The site on ribosome-binding factor A poses a mixed chemical problem: a helix and a strand present hydrophobic side chains and backbone polar groups, edged by lysines and glutamates. A minibinder has to cover the greasy parts without leaving polar groups buried and unpaired. All structures and binding effects here are predicted by computer, not measured.

Target: MPYRPKRLAEAIKKEVFDILKNDLRDPRIGFITITNVEVSTDLQHAKIFTSIYGSDQEQKKTMEILQKAQGYIRGEIGRRIRVRYTPEVTFKLDKSIAQGSKIISLIEKVINEEGN

Starting binder: PSNEEIMREAKMLVLDMLQDVLNAANDEDLARIVARFRRKLKRALRRYPKFKGILGYSLDFLDDVENGMSPKDALAVFLEALANHQ

This is the structural model for those sequences.
Amino acid sequence: MPYRPKRLAEAIKKEVFDILKNDLRDPRIGFITITNVEVSTDLQHAKIFTSIYGSDQEQKKTMEILQKAQGYIRGEIGRRIRVRYTPEVTFKLDKSIAQGSKIISLIEKVINEEGN
Amino acid sequence: PSNEEIMREAKMLVLDMLQDVLNAANDEDLARIVARFRRKLKRALRRYPKFKGILGYSLDFLDDVENGMSPKDALAVFLEALANHQ
């Protein structure tokens, strides 16, 4: 299904999240959201915008892991999405959603109060 | 299972729910994700009723999303409920 960048972007968004959650399974990759995927009109490049919930240092560390894994992730995309050419993937940090440390701490607070 | 294992299970269930809902690729995937976690949360609530606060707020989150609230707006409501937990 190679004829529209928007459809390929949706497929990539779904598969990349699954790859990060179920295949890569790096414990240093914390709570993340893939906020957008932009595919070039020639279908050769995909920008994957990610929001990483945590401190600036945790965000930088996670981005390094994602960038190091770009080749692996592209390979998995090629196996899962049947396209003539698998786009090159680049991860970009999206800072528009910055609530990750609050999310985790509030969940832990309530669980600790109920468990103790 | 130990109390700490149950607390870890509850934490991971809630975090998994939030992450999957926020990362849904389209409305059809979102509907399937909501249905799956509703079943998991109801099962967890039956097994561990002392966690009725966190599990109940999580079920409310899924209700809000299923009723048409955007996942971002539903998250804000969920976090407010957690902050006001008594």
């Amino acid at each position: 299904m190679p004829y529209r960048p928007k459809r390929l972007a949706e497929a990539i968004k779904k598969e990349v999240f699954d790859i990060l959650k179920n295949d890569l399974r790096d414990p240093r990759i914390g709570f993340i959201t893939i906020t957008n995927v932009e595919v070039s009109t020639d279908l050769q490049h995909a920008k994957i915008f990610t929001s990483i919930y945590g401190s600036d240092q945790e965000q930088k560390k996670t981005m390094e892991i994602l960038q190091k894994a770009q080749g692996y992730i592209r390979g998995e995309i090629g196996r899962r999405i049947r396209v003539r050419y698998t786009p090159e993937v680049t991860f970009k940090l999206d800072k528009s959603i910055a609530q990750g440390s609050k999310i985790i701490s509030l969940i832990e607070k309530v669980i600790n109060e109920e468990g103790n | 299972p130990s109390n700490e294992e149950i607390m870890r299970e509850a934490k991971m269930l809630v975090l998994d729910m939030l992450q999957d809902v926020l990362n849904a690729a389209n409305d059809e995937d979102l509907a399937r994700i909501v249905a799956r976690f509703r079943r998991k949360l109801k099962r967890a609530l039956r097994r561990y009723p002392k966690f009725k606060g966190i599990l109940g707020y999580s079920l409310d989150f899924l209700d809000d999303v299923e009723n048409g609230m955007s996942p971002k707006d539903a998250l804000a409501v969920f976090l407010e409920a957690l902050a006001n937990h008594q």

Mutations are always in the binder. Each variant is compared with the parent, the best design so far.

Problem: Tighter or looser binding after M7->K/Q19->F/F51->Y?

Solution: Neither, really, is the prediction, and the parent stays. In the first helix, F19 still touches target F17 but cannot make glutamine's hydrogen bond to the target I32 backbone. K7 loses target N112, while loop residue Y51 gains target I111. Gains and losses may cancel.

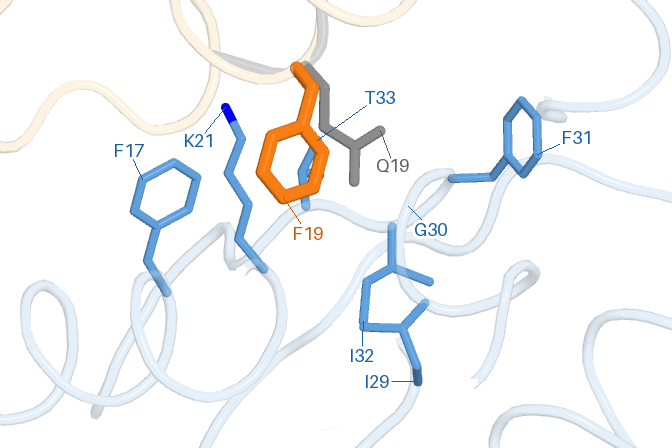
Q19->F near target F17, F31 and I32, with the old side chain gray, the new one orange and target residues blue. These views use one predicted model apiece and draw its polar contacts as dashes; the description keeps to bonds found in a majority of the models.

Problem: Following N3->Y/K52->A, how does the binder compare with the parent?

Solution: It is predicted to bind comparably, and neither mutation is kept. N3 gives up a hydrogen bond to the target G115 backbone, and position 52 only grazes target E114 either way. Both seem peripheral.

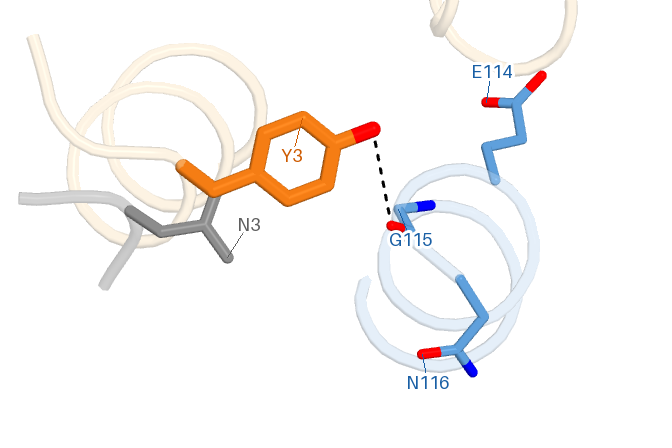
N3->Y near target E114, G115 and N116.

Problem: Does M7->F/L15->Q/L22->E tend to improve or spoil binding?

Solution: It tends to spoil predicted binding, so the parent stays. The variant cannot be placed reliably on the target, leaving its contacts unknown. Both leucines cover target F31 in the parent, and polar replacements plausibly suit that ring poorly, though F7, replacing a contact with target I111, may contribute.

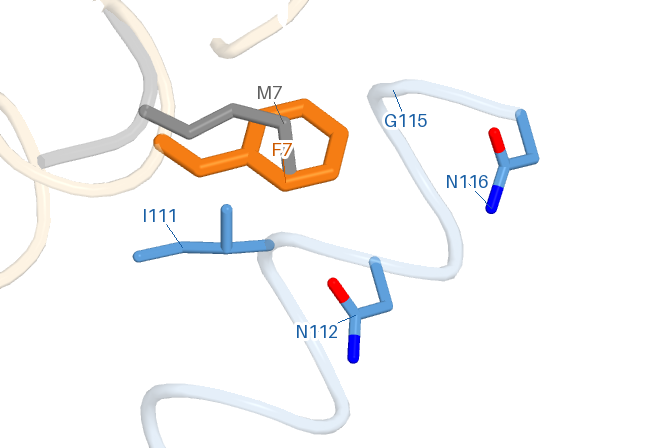
M7->F near target I111, N112 and G115.

Problem: Tighter or looser after D20->Y/N23->S/F51->Y?

Solution: Much tighter, by prediction, and this becomes the parent. Y20 trades a salt bridge with target K21 for packing against target F17 and K21, plus hydrogen bonds to target D18 and N22. The smaller S23 keeps the bond to the target I34 backbone but drops that to I32. Y51 keeps the same neighbors. Tyrosine's broad ring at 20 is a plausible source of the gain, but is not isolated.

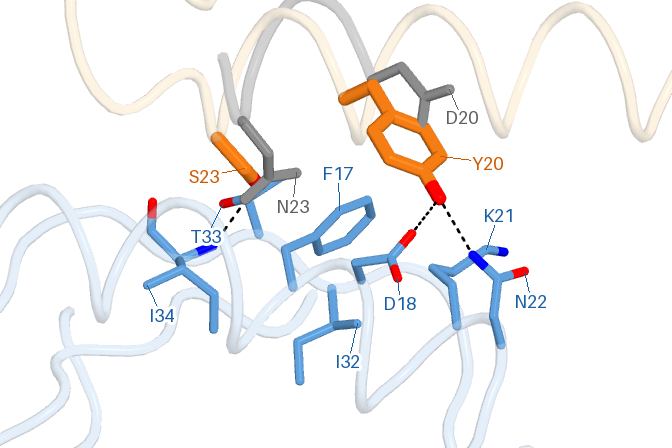
N23->S and D20->Y near target F17, D18, K21, N22 and I34.

Problem: Following L15->Y/S23->D/A83->V, how does binding compare with the parent's?

Solution: It is predicted to be far worse, and the variant is dropped. Y15 adds target I104 to F31 and I107, D23 adds target T33, and V83 meets target L106. These extra contacts do not explain the loss. Crowding at 15, or the cost of removing water from a carboxylate at 23, might.

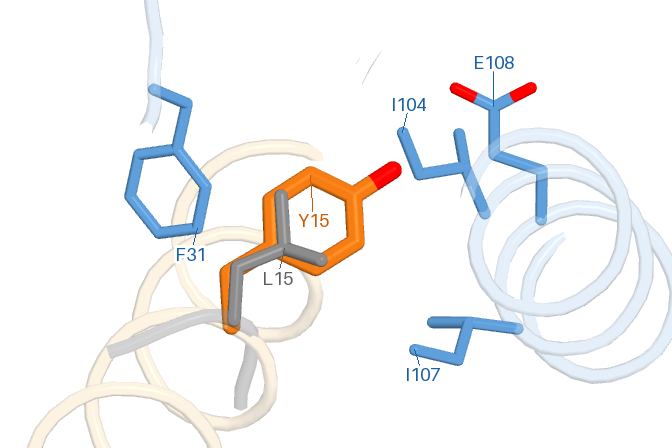
L15->Y near target F31, I104 and I107.

Problem: Would Q19->Y/A25->T/L79->Y improve or spoil binding?

Solution: It is expected to spoil it badly, so the parent stands. Y19 loses the bond to the target I32 backbone, and S23 loses its bond to target I34. T25 keeps the same neighbors, and Y79, in the last helix, additionally reaches target Q99 and K102. Weaker pairing with the target strand may outweigh that reach.

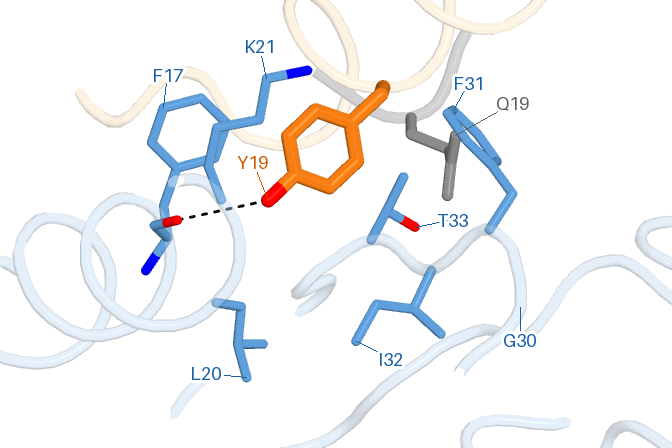
Q19->Y near target F17, F31 and I32.

Problem: Tighter or looser after M7->K/L22->V?

Solution: Tighter, in the model, and both mutations carry forward. K7 stays against target I111, as lysine's long hydrocarbon stem allows, and exchanges target N112 for G115. V22 still meets target T33, while Q19 gains that threonine and a hydrogen bond to target K21. The shorter valine may let the helix settle closer.

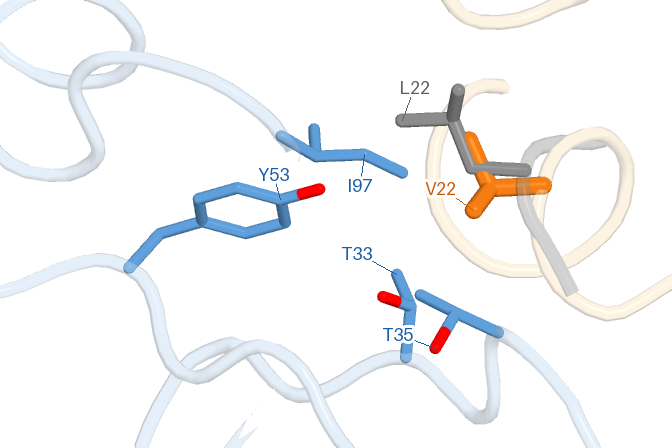
L22->V near target T33, T35 and Y53.

Problem: Following L18->I/A25->G/N67->R, how does the binder compare?

Solution: It is predicted to bind better and becomes the parent. L18 only brushes the target, whereas I18 rests on target F31. G25 largely withdraws from target E10 and K14, while binder D29 meets K14 and the V22 backbone bonds to target K13. Position 67 makes no lasting contact. Better hydrophobic fit and a more flexible loop are both possible causes.

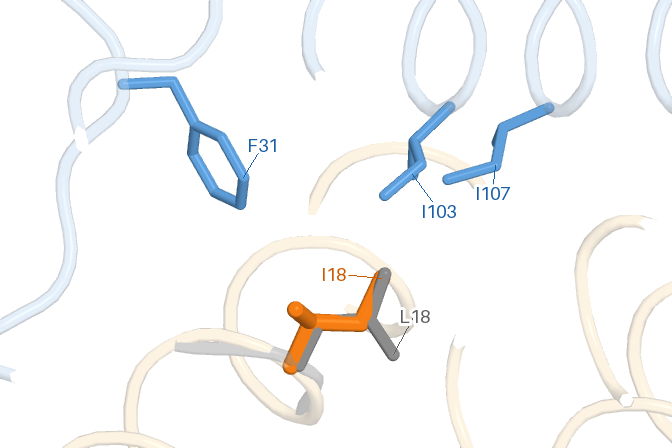
L18->I near target F31, I103 and I107.

Problem: Does K7->L/Q19->Y/L75->M help or hurt binding?

Solution: It hurts predicted binding greatly and is discarded. Y19 bonds to the target F17 backbone but loses glutamine's bonds to target K21 and I32, and the binder's hold on target K13 and K14 slips. L7 loses target G115, while M75 keeps target I103. The ring at 19 may displace the helix.

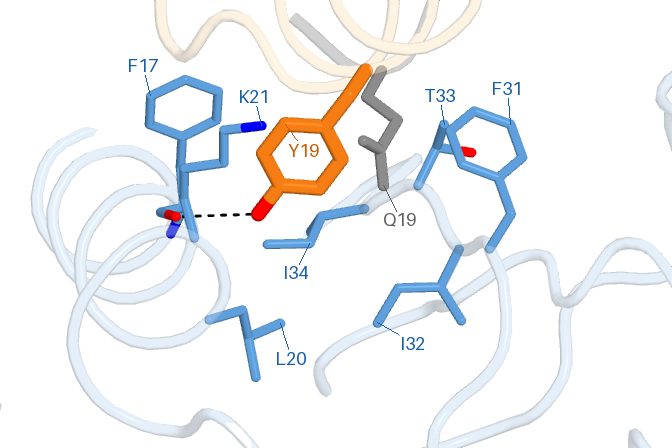
Q19->Y near target F17, K21 and I32.

Problem: Tighter or looser after V22->A/K50->E/H85->L?

Solution: Looser, by prediction, so the parent remains. A22 keeps target T33 but loses the backbone bond to target K13. E50 gives up the bond to the target G115 backbone and brings negative charge near target E114. L85 loses E114 and scarcely reaches target V110. Together they probably loosen the grip on the end of the target helix.

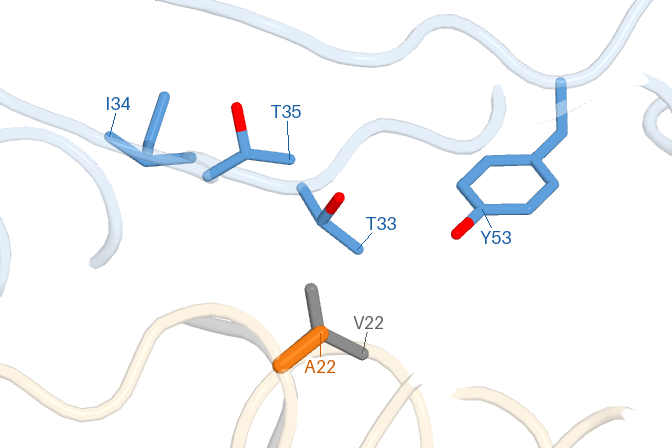
V22->A near target T33, I34 and T35.

Problem: Following Y20->I/Y51->W/Y57->F, how does binding compare?

Solution: It is modelled as worse, and nothing is kept. I20 retains target F17 but not K21, and Q19 loses that lysine too. W51 keeps its neighbors and adds a bond to the target I111 backbone, while position 57 stays off the interface. Uncovering target K21 is a plausible cost.

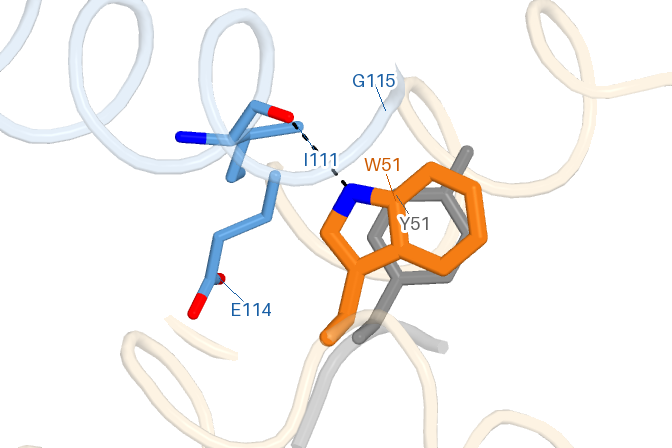
Y51->W near target I111, E114 and G115.

Problem: Does V22->M/G25->A/Y51->F tend to improve or spoil binding?

Solution: It seems to do neither in the prediction, and the parent stays. M22 keeps target T33 without the backbone bond to target K13, and A25 touches target K14 as D29 loses its packing there. F51 matches tyrosine's contacts, suggesting that the hydroxyl matters little.

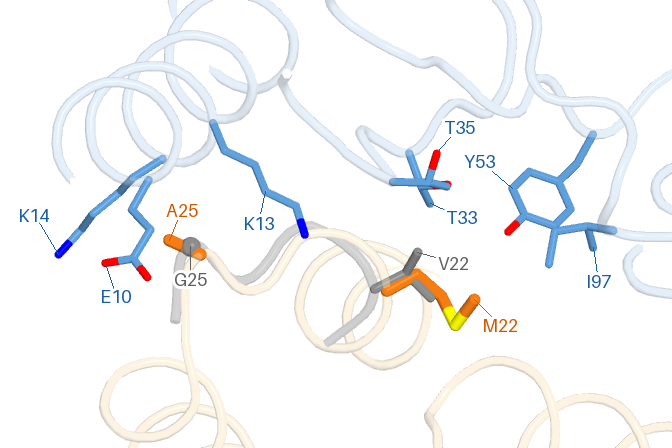
V22->M and G25->A near target K13, K14 and T33.

Problem: Tighter or looser after N26->K/G53->R/K72->N?

Solution: Looser, as computed, so the variant is set aside. In the loop, K26 loses asparagine's hydrogen bond to target E10 and forms no salt bridge in return. R53 adds contact with target E114, and position 72 stays marginal. Q19 also loses target K21, and these lost polar links may explain the decline.

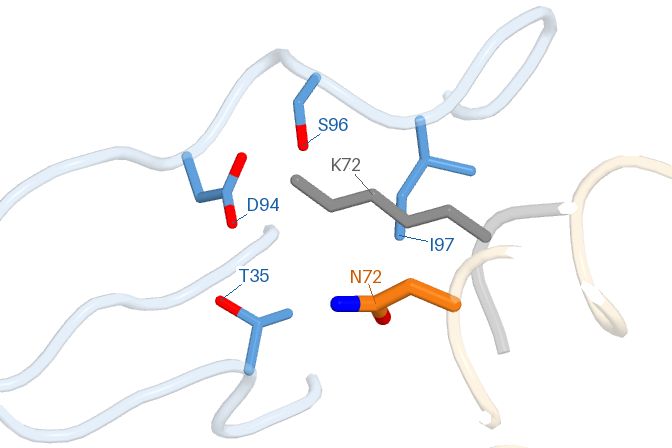
K72->N near target S96 and I97.

Problem: Following Q19->F/G53->R/F78->S, how does the binder compare?

Solution: It is predicted to bind far worse and is dropped. F19 cannot bond to target K21 or I32, the small, polar S78 abandons target I107, and R53 again leans on target E114. Since the earlier F19 variant breaks even, the lost packing at 78 may well share the blame.

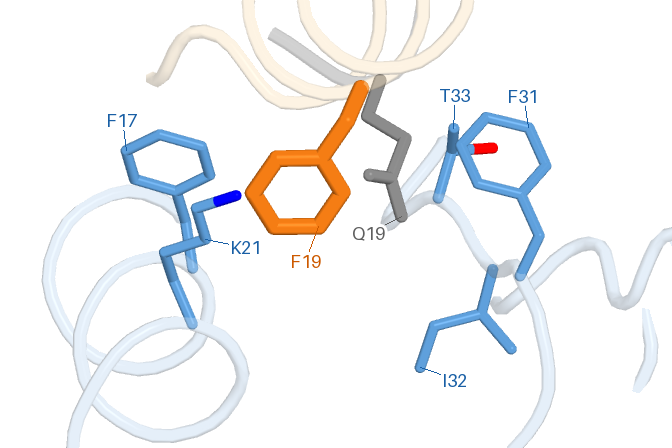
Q19->F near target F17, K21 and I32.

Problem: Would Q19->Y/S23->N/D29->E improve or spoil binding?

Solution: It is expected to spoil it severely, leaving the parent in place. Y19 loses the bonds to target K21 and I32, N23 loses the bond to target I34, and E29 loses the salt bridge with target K14. The binder appears to lose its polar anchors along the strand.

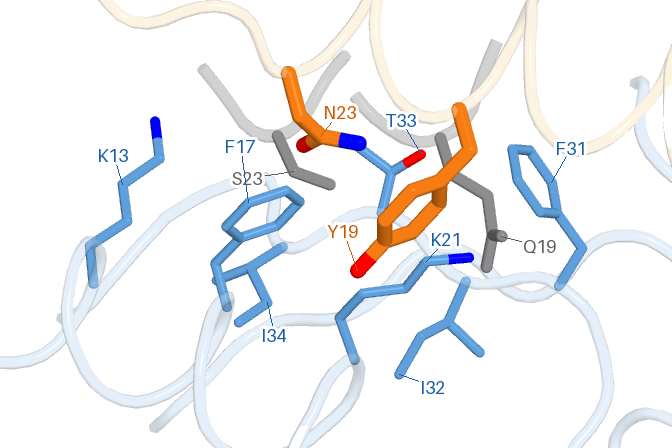
Q19->Y and S23->N near target F17, K21, I32 and I34.

Problem: Tighter or looser after A10->L/D29->E/F37->Y?

Solution: Neither, the model says, and the parent is retained. L10 only skims target I111, which alanine contacts, and position 37 stays off the interface. E29 touches target K14 without a salt bridge. That bridge thus seems dispensable, pointing to positions 19 and 23 for the previous loss.

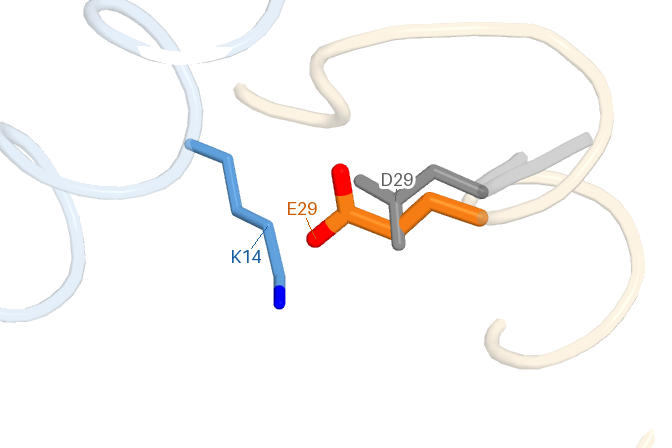
D29->E near target K14.

Problem: Following V22->T/Y51->E, how does binding compare?

Solution: It is predicted to be worse, and neither mutation is kept. T22 keeps target T33 but not the backbone bond to target K13. E51 loses the ring's contacts with target E114 and G115 and scarcely reaches I111, while binder K50 and I54 lose hydrogen bonds nearby. A carboxylate probably fits poorly between a hydrophobic side chain and another acid.

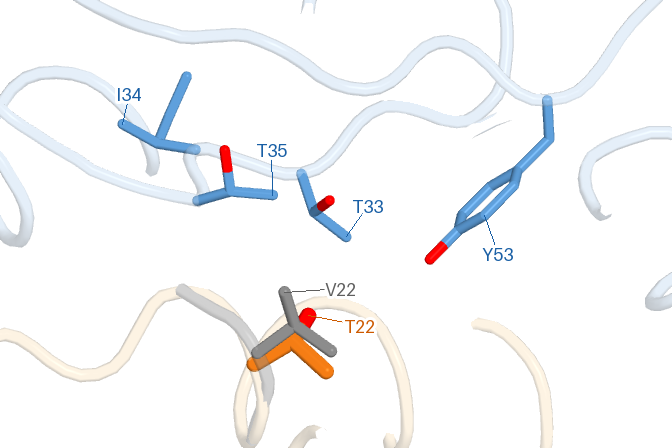
V22->T near target T33, I34 and T35.

The best design overall carries M7->K/L18->I/D20->Y/L22->V/N23->S/A25->G/F51->Y/N67->R. It is predicted to bind far better than the starting binder, with a confidently modelled interface.

Final binder: PSNEEIKREAKMLVLDMIQYVVSAGNDEDLARIVARFRRKLKRALRRYPKYKGILGYSLDFLDDVERGMSPKDALAVFLEALANHQ

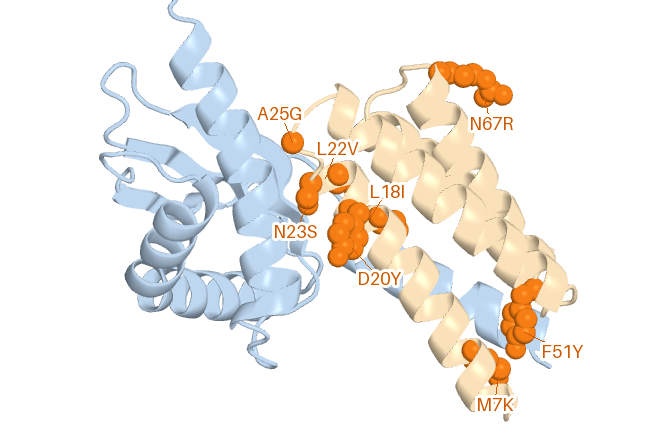
The final complex, with the target pale blue, the binder pale orange and side chains that differ from the start as orange spheres.

For this target, the predictions favor hydrophobic cover combined with well-placed polar groups, although mutations tested in groups leave individual credit uncertain. Binder L15 and I18 cover target F31, while V14, I54, L75, F78, L79 and L82 line the target helix from I103 to I111. At that helix's end, the favored binder residues are an aromatic ring at 51 and lysines at 7 and 50.

Near the target strand, the predictions favor glutamine at binder position 19, bonding to target K21 and the I32 backbone, and serine at 23, bonding to the target I34 backbone. Tyrosine at 20 covers target F17 and K21, and a medium-sized nonpolar residue at 22 meets target T33. They disfavor rings at 19, acids at 50 or 51, and polar replacements for the binder's hydrophobic contacts. Added contacts alone are no guarantee of better predicted binding.